Student: The target is a thioredoxin-coupled arsenate reductase, with this sequence: MKKIYFLCTGNSCRSQMAEGFAKKYLTDDYEIKSAGVEQHGLNPRAVQVMAERSLDISGHSSDLSDLGYFNACDLIITLCGDARDKCPMIPHGIVHEHWDLPDPAQALGTEEEILSAFRQVRDEIEQRVKGLMK

The starting design is a 91-residue minibinder: GMSIEELIEEVERLLKKLDKGEGSEEDFERLKRLFSELKNQVVSDEEIKKRPAAKQIAEMFEEVLEAAEKGEKRMAVSSMIFTVAFVKQLL

Folding the sequences together gives this model.
């Protein structure tokens, strides 16, 4: 069982969407969790744009990082690429990938423009998760 | 000296202040000293040394303090918050 930990600042958008896609594509050989440094609550726009891809994340919770899982996981993926992000340094001895992604919760504009930002980040996350299938 | 719990309380107070942008350079220097003391007590604690995560926590402390000494304040503060949250899970 390979264990993956998706981390972002608030566990509200990016890491939640990554968890949703990873559970869809990586299936029975993987254990998938997500967390943050802070609990910002699940973002309803993340729920909405994932539902457009027929993935229901509405039951997910925003969680703080768990030491036991962090120590036991095989891969940590940080999804922080926004200047306002608070993602931590990951110790050198842990297998780590950094996905430099903007925080769509910080997007400005009309509702349509904000949802477009969520969809763009969602789609980038989906492609990166599919890349993990190898 | 201060206990691990007392160190955590004061470190968290300083981190909250600095995270809000309200801290001084003196606050950051004090934070570095207290975080280093917290590291020393955590890595030398006989019960914590038995835990599977002990080596990883020690590495986190070392890398975060190195960033703080280089003046990477934003990165250091965020990483200290994360490290303290993990130390609390050991207690």
């Amino acid at each position: 069982m390979k264990k993956i930990y998706f981390l972002c600042t608030g566990n509200s958008c990016r890491s939640q969407m990554a968890e949703g896609f990873a559970k869809k594509y990586l299936t029975d050989d993987y254990e998938i969790k997500s967390a943050g440094v802070e609990q910002h609550g699940l973002n309803p726009r993340a729920v909405q744009v994932m539902a457009e891809r027929s993935l229901d994340i509405s039951g997910h919770s925003s969680d703080l990082s768990d030491l036991g899982y962090f120590n036991a996981c095989d891969l940590i993926i940080t999804l922080c690429g926004d200047a306002r992000d608070k993602c931590p340094m990951i110790p050198h001895g842990i297998v780590h990938e950094h996905w430099d992604l903007p925080d769509p919760a910080q997007a400005l504009g009309t509702e349509e423009e904000i949802l477009s930002a969520f969809r763009q980040v969602r789609d980038e996350i989906e492609q990166r998760v599919k890349g993990l299938m190898k | 000296g201060m206990s691990i719990e007392e160190l955590i309380e004061e470190v968290e107070r300083l981190l909250k202040k600095l995270d809000k942008g309200e801290g001084s350079e003196e606050d950051f220097e004090r934070l570095k000293r207290l975080f280093s003391e917290l590291k020393n007590q955590v890595v030398s604690d006989e019960e914590i040394k038995k835990r599977p995560a002990a080596k990883q926590i020690a590495e986190m402390f070392e890398e975060v303090l190195e960033a703080a000494e280089k003046g990477e304040k934003r990165m250091a503060v965020s990483s200290m918050i994360f490290t303290v949250a993990f130390v609390k899970q050991l207690l």

Where do they meet?

Tutor: The structures and outcomes here all come from computation, not experiment. The binder mainly uses helices 4 and 5. Its Phe82 and Phe86 cover a patch that includes target Val37, Ser65, Leu67 and Phe70, while its Met60, Ala67, Met75 and Ser79 meet the target loop carrying Pro88, Met89 and Pro91. Polar links include hydrogen bonds from binder Ser79 and Gln89 to the target's backbone. Each variant is built on the best design so far, called the template.

Student: Could A85S give the binder a tighter hold on the target?

Tutor: Yes, a tighter hold is predicted, and the template takes on Ser85. This edit adds a hydroxyl to binder helix 5, but neither alanine nor serine keeps a steady contact with the target, so the contacts don't explain the gain.

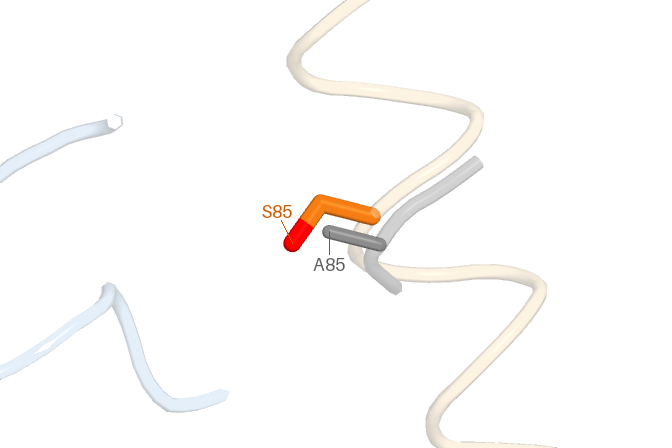
A85S, with no target residue near enough to draw; close-ups show the old side chain in gray, the new one in orange and target residues in blue. Each close-up shows one of several predicted models, with close polar atoms joined by dashes; only those that persist from model to model count as bonds in the text.

Student: In the model, does A67L tighten or loosen the complex?

Tutor: It loosens it greatly. Ala67, on binder helix 4, rests against target Met89. With leucine, the binder sits differently and this position has no lasting partner. The space beside Met89 probably suits only a small side chain.

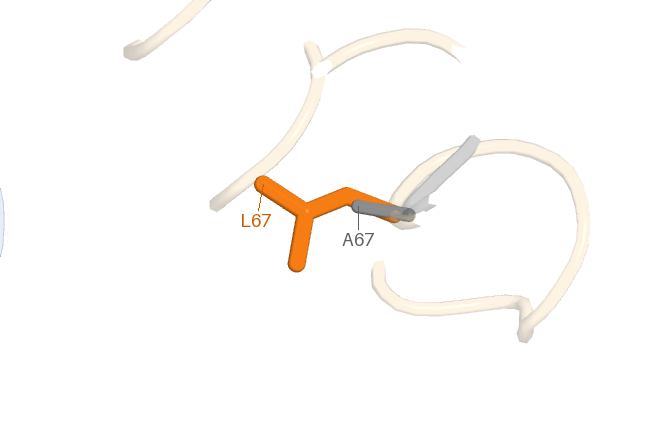
A67L, with the old binder laid onto the new pose and no target residue in drawing range.

Student: Does M60I+S79V make the binder less effective at binding?

Tutor: Yes, far less effective in the prediction. On binder helix 4, Ile60 keeps methionine's contact with target Pro91 and adds Phe70. On helix 5, Val79 still touches target Pro88 and Met89, but lacks the hydroxyl that bonds to Met89's backbone. Binder Glu63 also loses target His92. The missing hydrogen bonds may be the cost, though neither edit is tested alone.

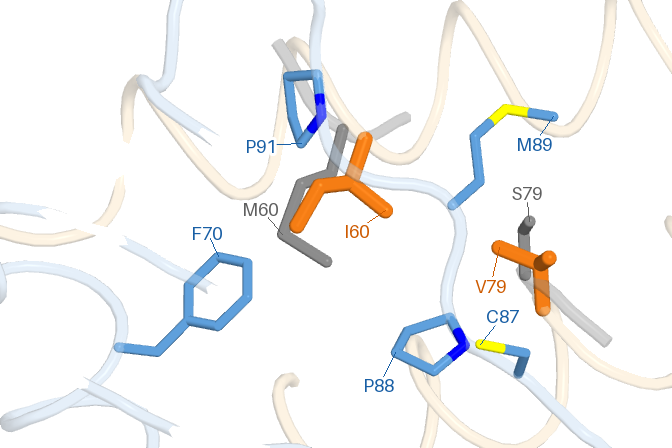
M60I+S79V, with target Phe70, Pro88, Met89 and Pro91.

Student: How does the S79H variant fare against the template?

Tutor: It is predicted to fare much worse. The binder cannot be placed with confidence, so there are no new contacts to interpret. Plausibly a histidine ring is too large to fit where the binder's serine reaches the backbone of target Met89.

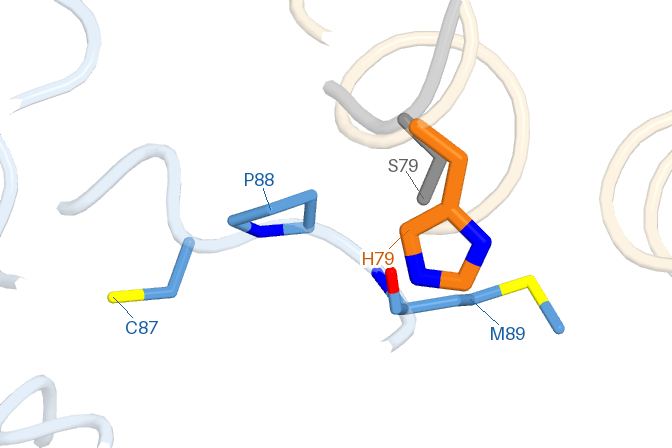
S79H laid onto the earlier design's pose, with target Cys87, Pro88 and Met89.

Student: Up, down or flat: predicted binding after D19F+S78A?

Tutor: Sharply down. Asp19, on binder helix 1, forms a salt bridge with target Lys86, although it also lies near the like-charged Glu38. Phe19 trades that bridge for contact with target Thr9, Val37, Glu38 and Lys86, plus a hydrogen bond from its own backbone to Lys86. Ala78, on binder helix 5, touches Lys86 as serine does. The added packing may not repay the lost charge pair, but either edit could be responsible.

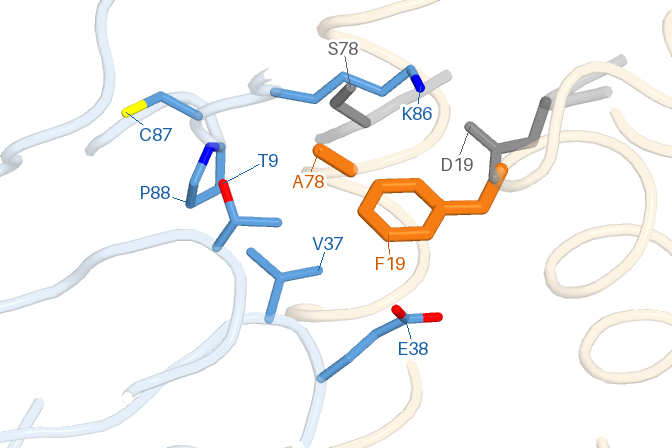
D19F+S78A, with target Thr9, Val37, Glu38 and Lys86.

Student: Could E63P strengthen the binder's hold?

Tutor: No, the modelled hold is much looser. Glu63, on binder helix 4, lies against target Pro91 and His92 and hydrogen-bonds to the histidine. Proline gives up all of that and only grazes target Met89. With no backbone amide hydrogen, it may also distort the helix.

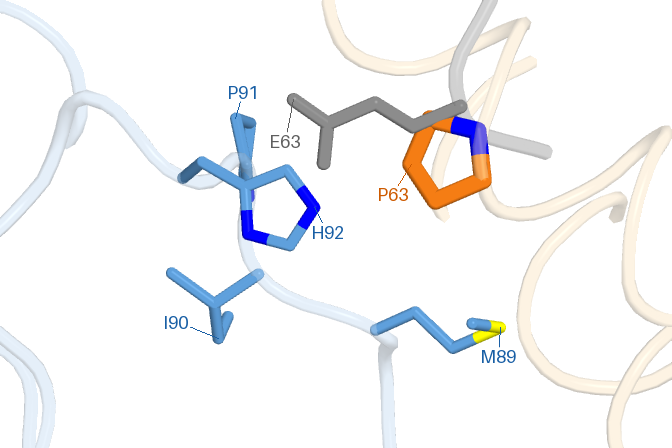
E63P, with target Met89, Ile90, Pro91 and His92.

Student: Does M75K tighten or loosen the modelled complex?

Tutor: It loosens it considerably. Met75, on binder helix 5, makes a nonpolar contact with target Met89. Lysine finds no stable partner, and the binder shifts to another pose. Both side chains are long and flexible, so the charged tip is the likely problem.

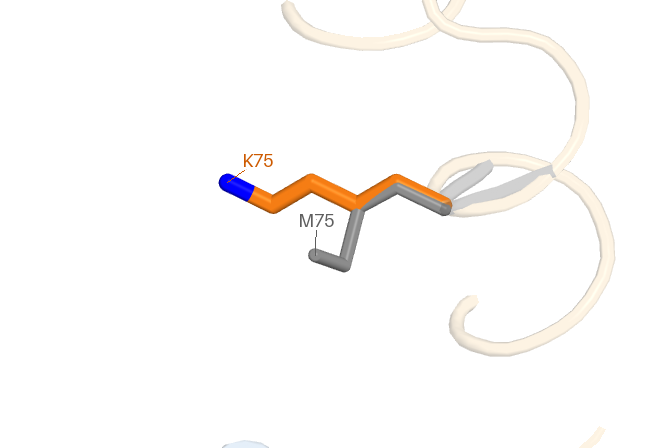
M75K, with the old binder overlaid on the new pose and no target residue close enough to show.

Student: Does Q56R leave the binder less effective?

Tutor: No, it is predicted to bind more effectively, and Arg56 joins Ser85 in the template. On binder helix 4, Gln56 touches target Phe70 and Asn71. Arginine lies against Phe70 and Ile94 of the target and hydrogen-bonds to Asn71, as the backbone of binder Pro52 now does too. A long hydrocarbon stem with a polar tip seems to suit this mixed surface.

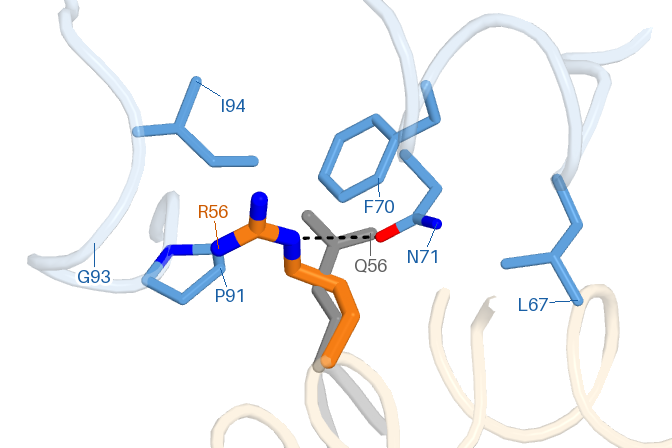
Q56R, with target Phe70, Asn71, Pro91 and Ile94.

Student: How does Q89M compare with the template?

Tutor: It fares far worse in the model. Gln89, on binder helix 5, hydrogen-bonds to the backbone of target Ser65 and Leu67. Methionine is similar in size but cannot replace those bonds, and it ends up against target Pro88 in a different pose. The amide probably helps fix the binder's position.

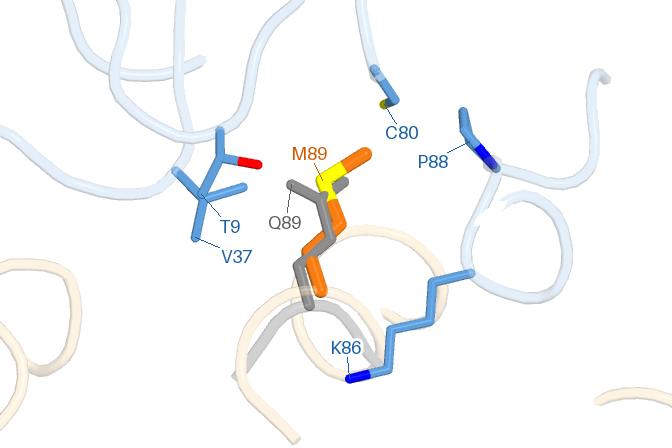
Q89M, with the old binder laid onto the new pose, beside target Val37, Lys86 and Pro88.

Student: Is expected binding up, down or flat after M75I+F86Y?

Tutor: Down, by a lot. Both edits lie on binder helix 5, and the pose changes. Ile75 loses target Met89 and merely brushes Asn71. Phe86 covers target Ser65, Leu67 and Phe70, whereas Tyr86 keeps only Ser65. Branching at 75 or a hydroxyl in a largely nonpolar patch could be at fault; this variant cannot separate them.

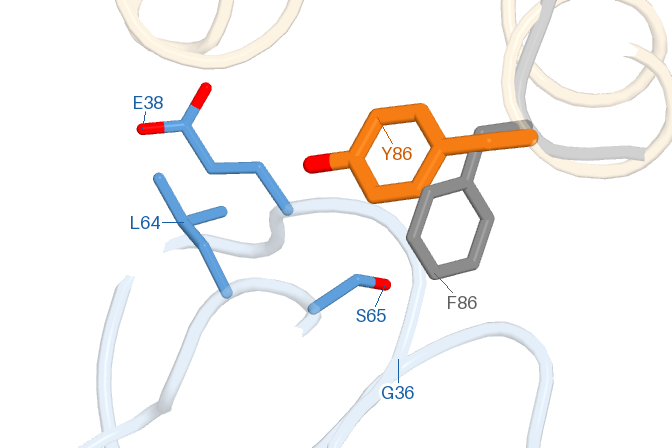
F86Y, with the old binder laid onto the new pose, beside target Gly36, Glu38, Leu64 and Ser65.

Student: Could A53D give a firmer grip?

Tutor: No, a much weaker one is predicted. Ala53, on binder helix 4, sits against target Leu67 and Asn71. Aspartate hydrogen-bonds to Asn71 but leaves Leu67, and binder Pro52 and Arg56 both lose their bonds to Asn71. The new bond appears to come at its neighbours' expense.

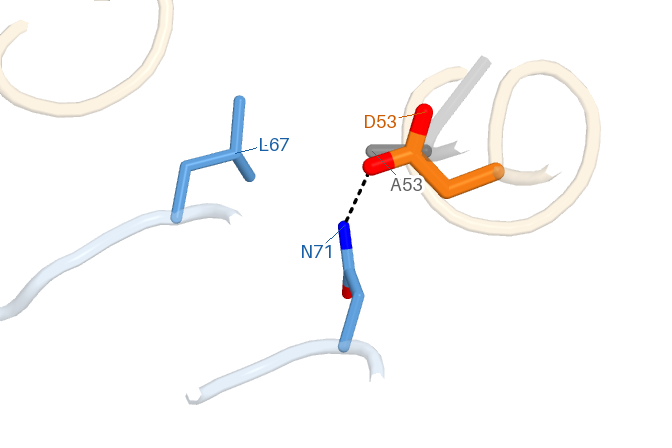
A53D, with target Leu67 and Asn71.

Student: Is the computed complex tighter or looser with D19M?

Tutor: Looser. Binder Met19 has no steady target contact, and the salt bridge to target Lys86 is gone. Elsewhere, binder Ser78 and Ile81 gain contacts while Pro52 loses its hydrogen bond. Together with the phenylalanine variant, this suggests that aspartate's pairing with Lys86 outweighs any repulsion from target Glu38.

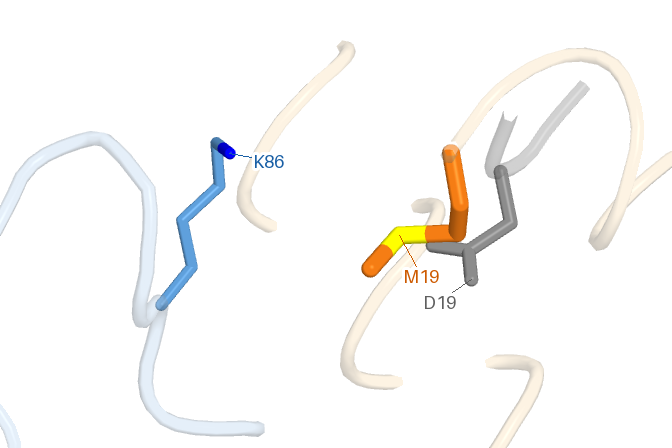
D19M, with target Lys86.

Student: Does R56L+F82W render the binder less effective?

Tutor: No, more effective by prediction, and both edits enter the template. Phe82, on binder helix 5, touches target Val37, Ser65, Phe70 and Pro88. The larger tryptophan gives up Phe70 but adds Leu7, Gly36, Lys86 and Cys87. It also hydrogen-bonds to Lys86's backbone, which a phenyl ring cannot do. Binder Leu56 loses arginine's hydrogen bond and its contact with target Ile94, resting on target Phe70, Asn71 and Pro91. Tryptophan's broader fit is a tempting explanation, but neither edit can be credited alone.

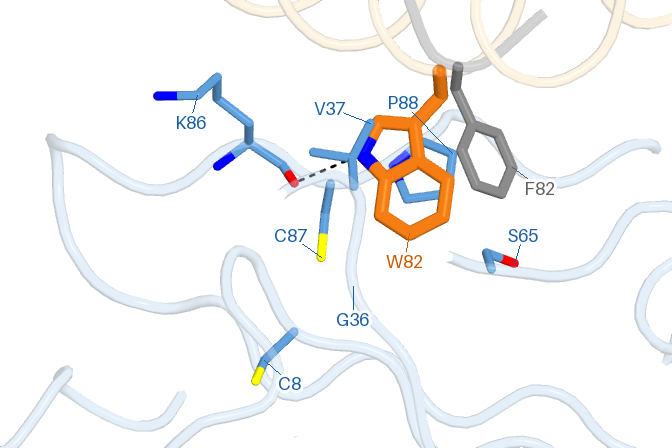
F82W, with target Gly36, Val37, Ser65, Lys86, Cys87 and Pro88.

Student: Briefly, how does the S78V variant fare?

Tutor: About equally in the model, so the template keeps serine. Binder Ser78 touches target Lys86 and now hydrogen-bonds to the backbone of Cys87. Valine leans on both without that bond, so packing may roughly make up for it.

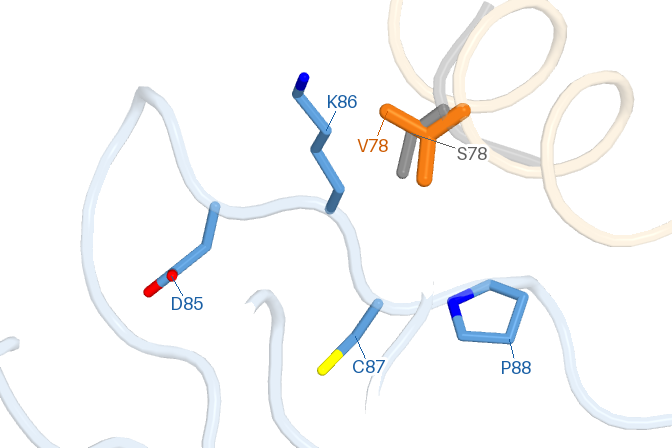
S78V, with target Asp85, Lys86, Cys87 and Pro88.

Student: Does predicted binding go up, go down or stay flat with P52K?

Tutor: It stays flat, and proline remains. This binder loop residue hydrogen-bonds to target Asn71 through its own backbone, and lysine does the same. That is probably why the side chain matters little.

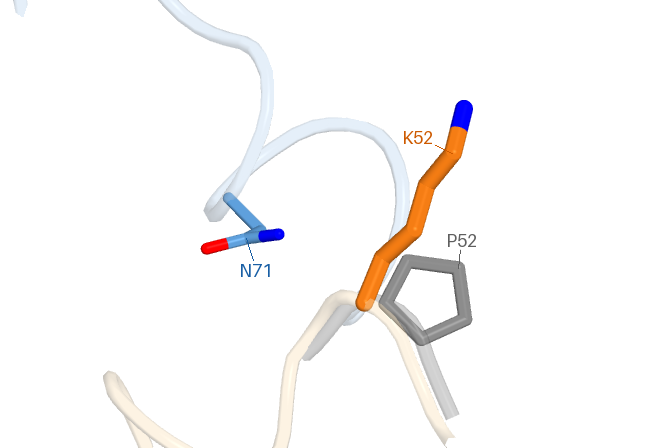
P52K, with target Asn71.

Student: Could Q89W give the binder a tighter hold?

Tutor: No, a far looser hold is expected. Binder Trp89 lies against target Asp66, Leu67 and Gly68, but loses glutamine's bonds to the backbone of Ser65 and Leu67. As with methionine, nonpolar contact seems a poor substitute for them.

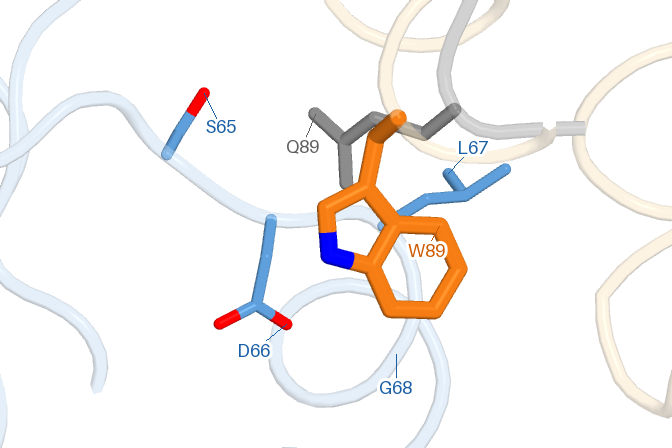
Q89W, with target Ser65, Asp66, Leu67 and Gly68.

Student: Which design is best overall?

Tutor: The one carrying Q56L+F82W+A85S relative to the start. Its predicted binding is far better than the starting design's, and its interface is modelled with confidence. Its sequence is: GMSIEELIEEVERLLKKLDKGEGSEEDFERLKRLFSELKNQVVSDEEIKKRPAAKLIAEMFEEVLEAAEKGEKRMAVSSMIWTVSFVKQLL

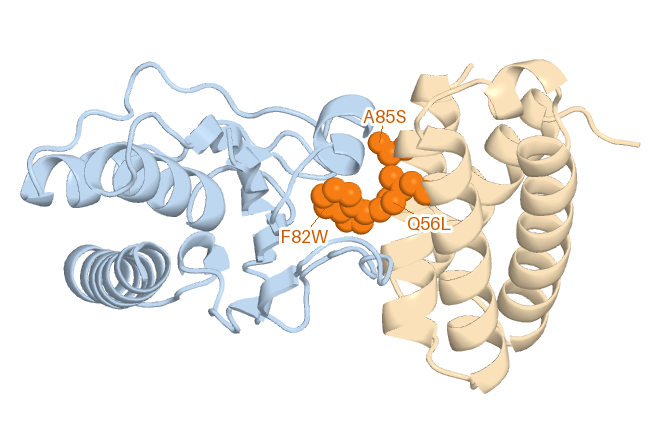
The final complex, with the target pale blue, the binder pale orange and the side chains changed by Q56L+F82W+A85S as orange spheres.

Student: What does this target want from a binder?

Tutor: The predictions favor an aromatic core, with binder Trp82 between target Val37 and Pro88, and binder Phe86 on target Leu67 and Phe70. At binder position 56 they favor a side chain that can lie along target Phe70: arginine improves on glutamine, and leucine works alongside Trp82. Around that core, they prefer the binder's small Ala53 and Ala67 and its nonpolar Met75.

They also favor specific polar partners: binder Ser79 and Gln89 for the target's backbone, and binder Asp19 for target Lys86. Binder Ser85 helps for no visible reason, while positions 52 and 78 tolerate lysine and valine respectively.

On the binder, the predictions argue against bulk at 67 or 79, proline at 63, aspartate at 53 and lysine at 75. Variants that trade the polar groups at 19, 79 or 89 for nonpolar ones all fare worse, even when they touch more of the target.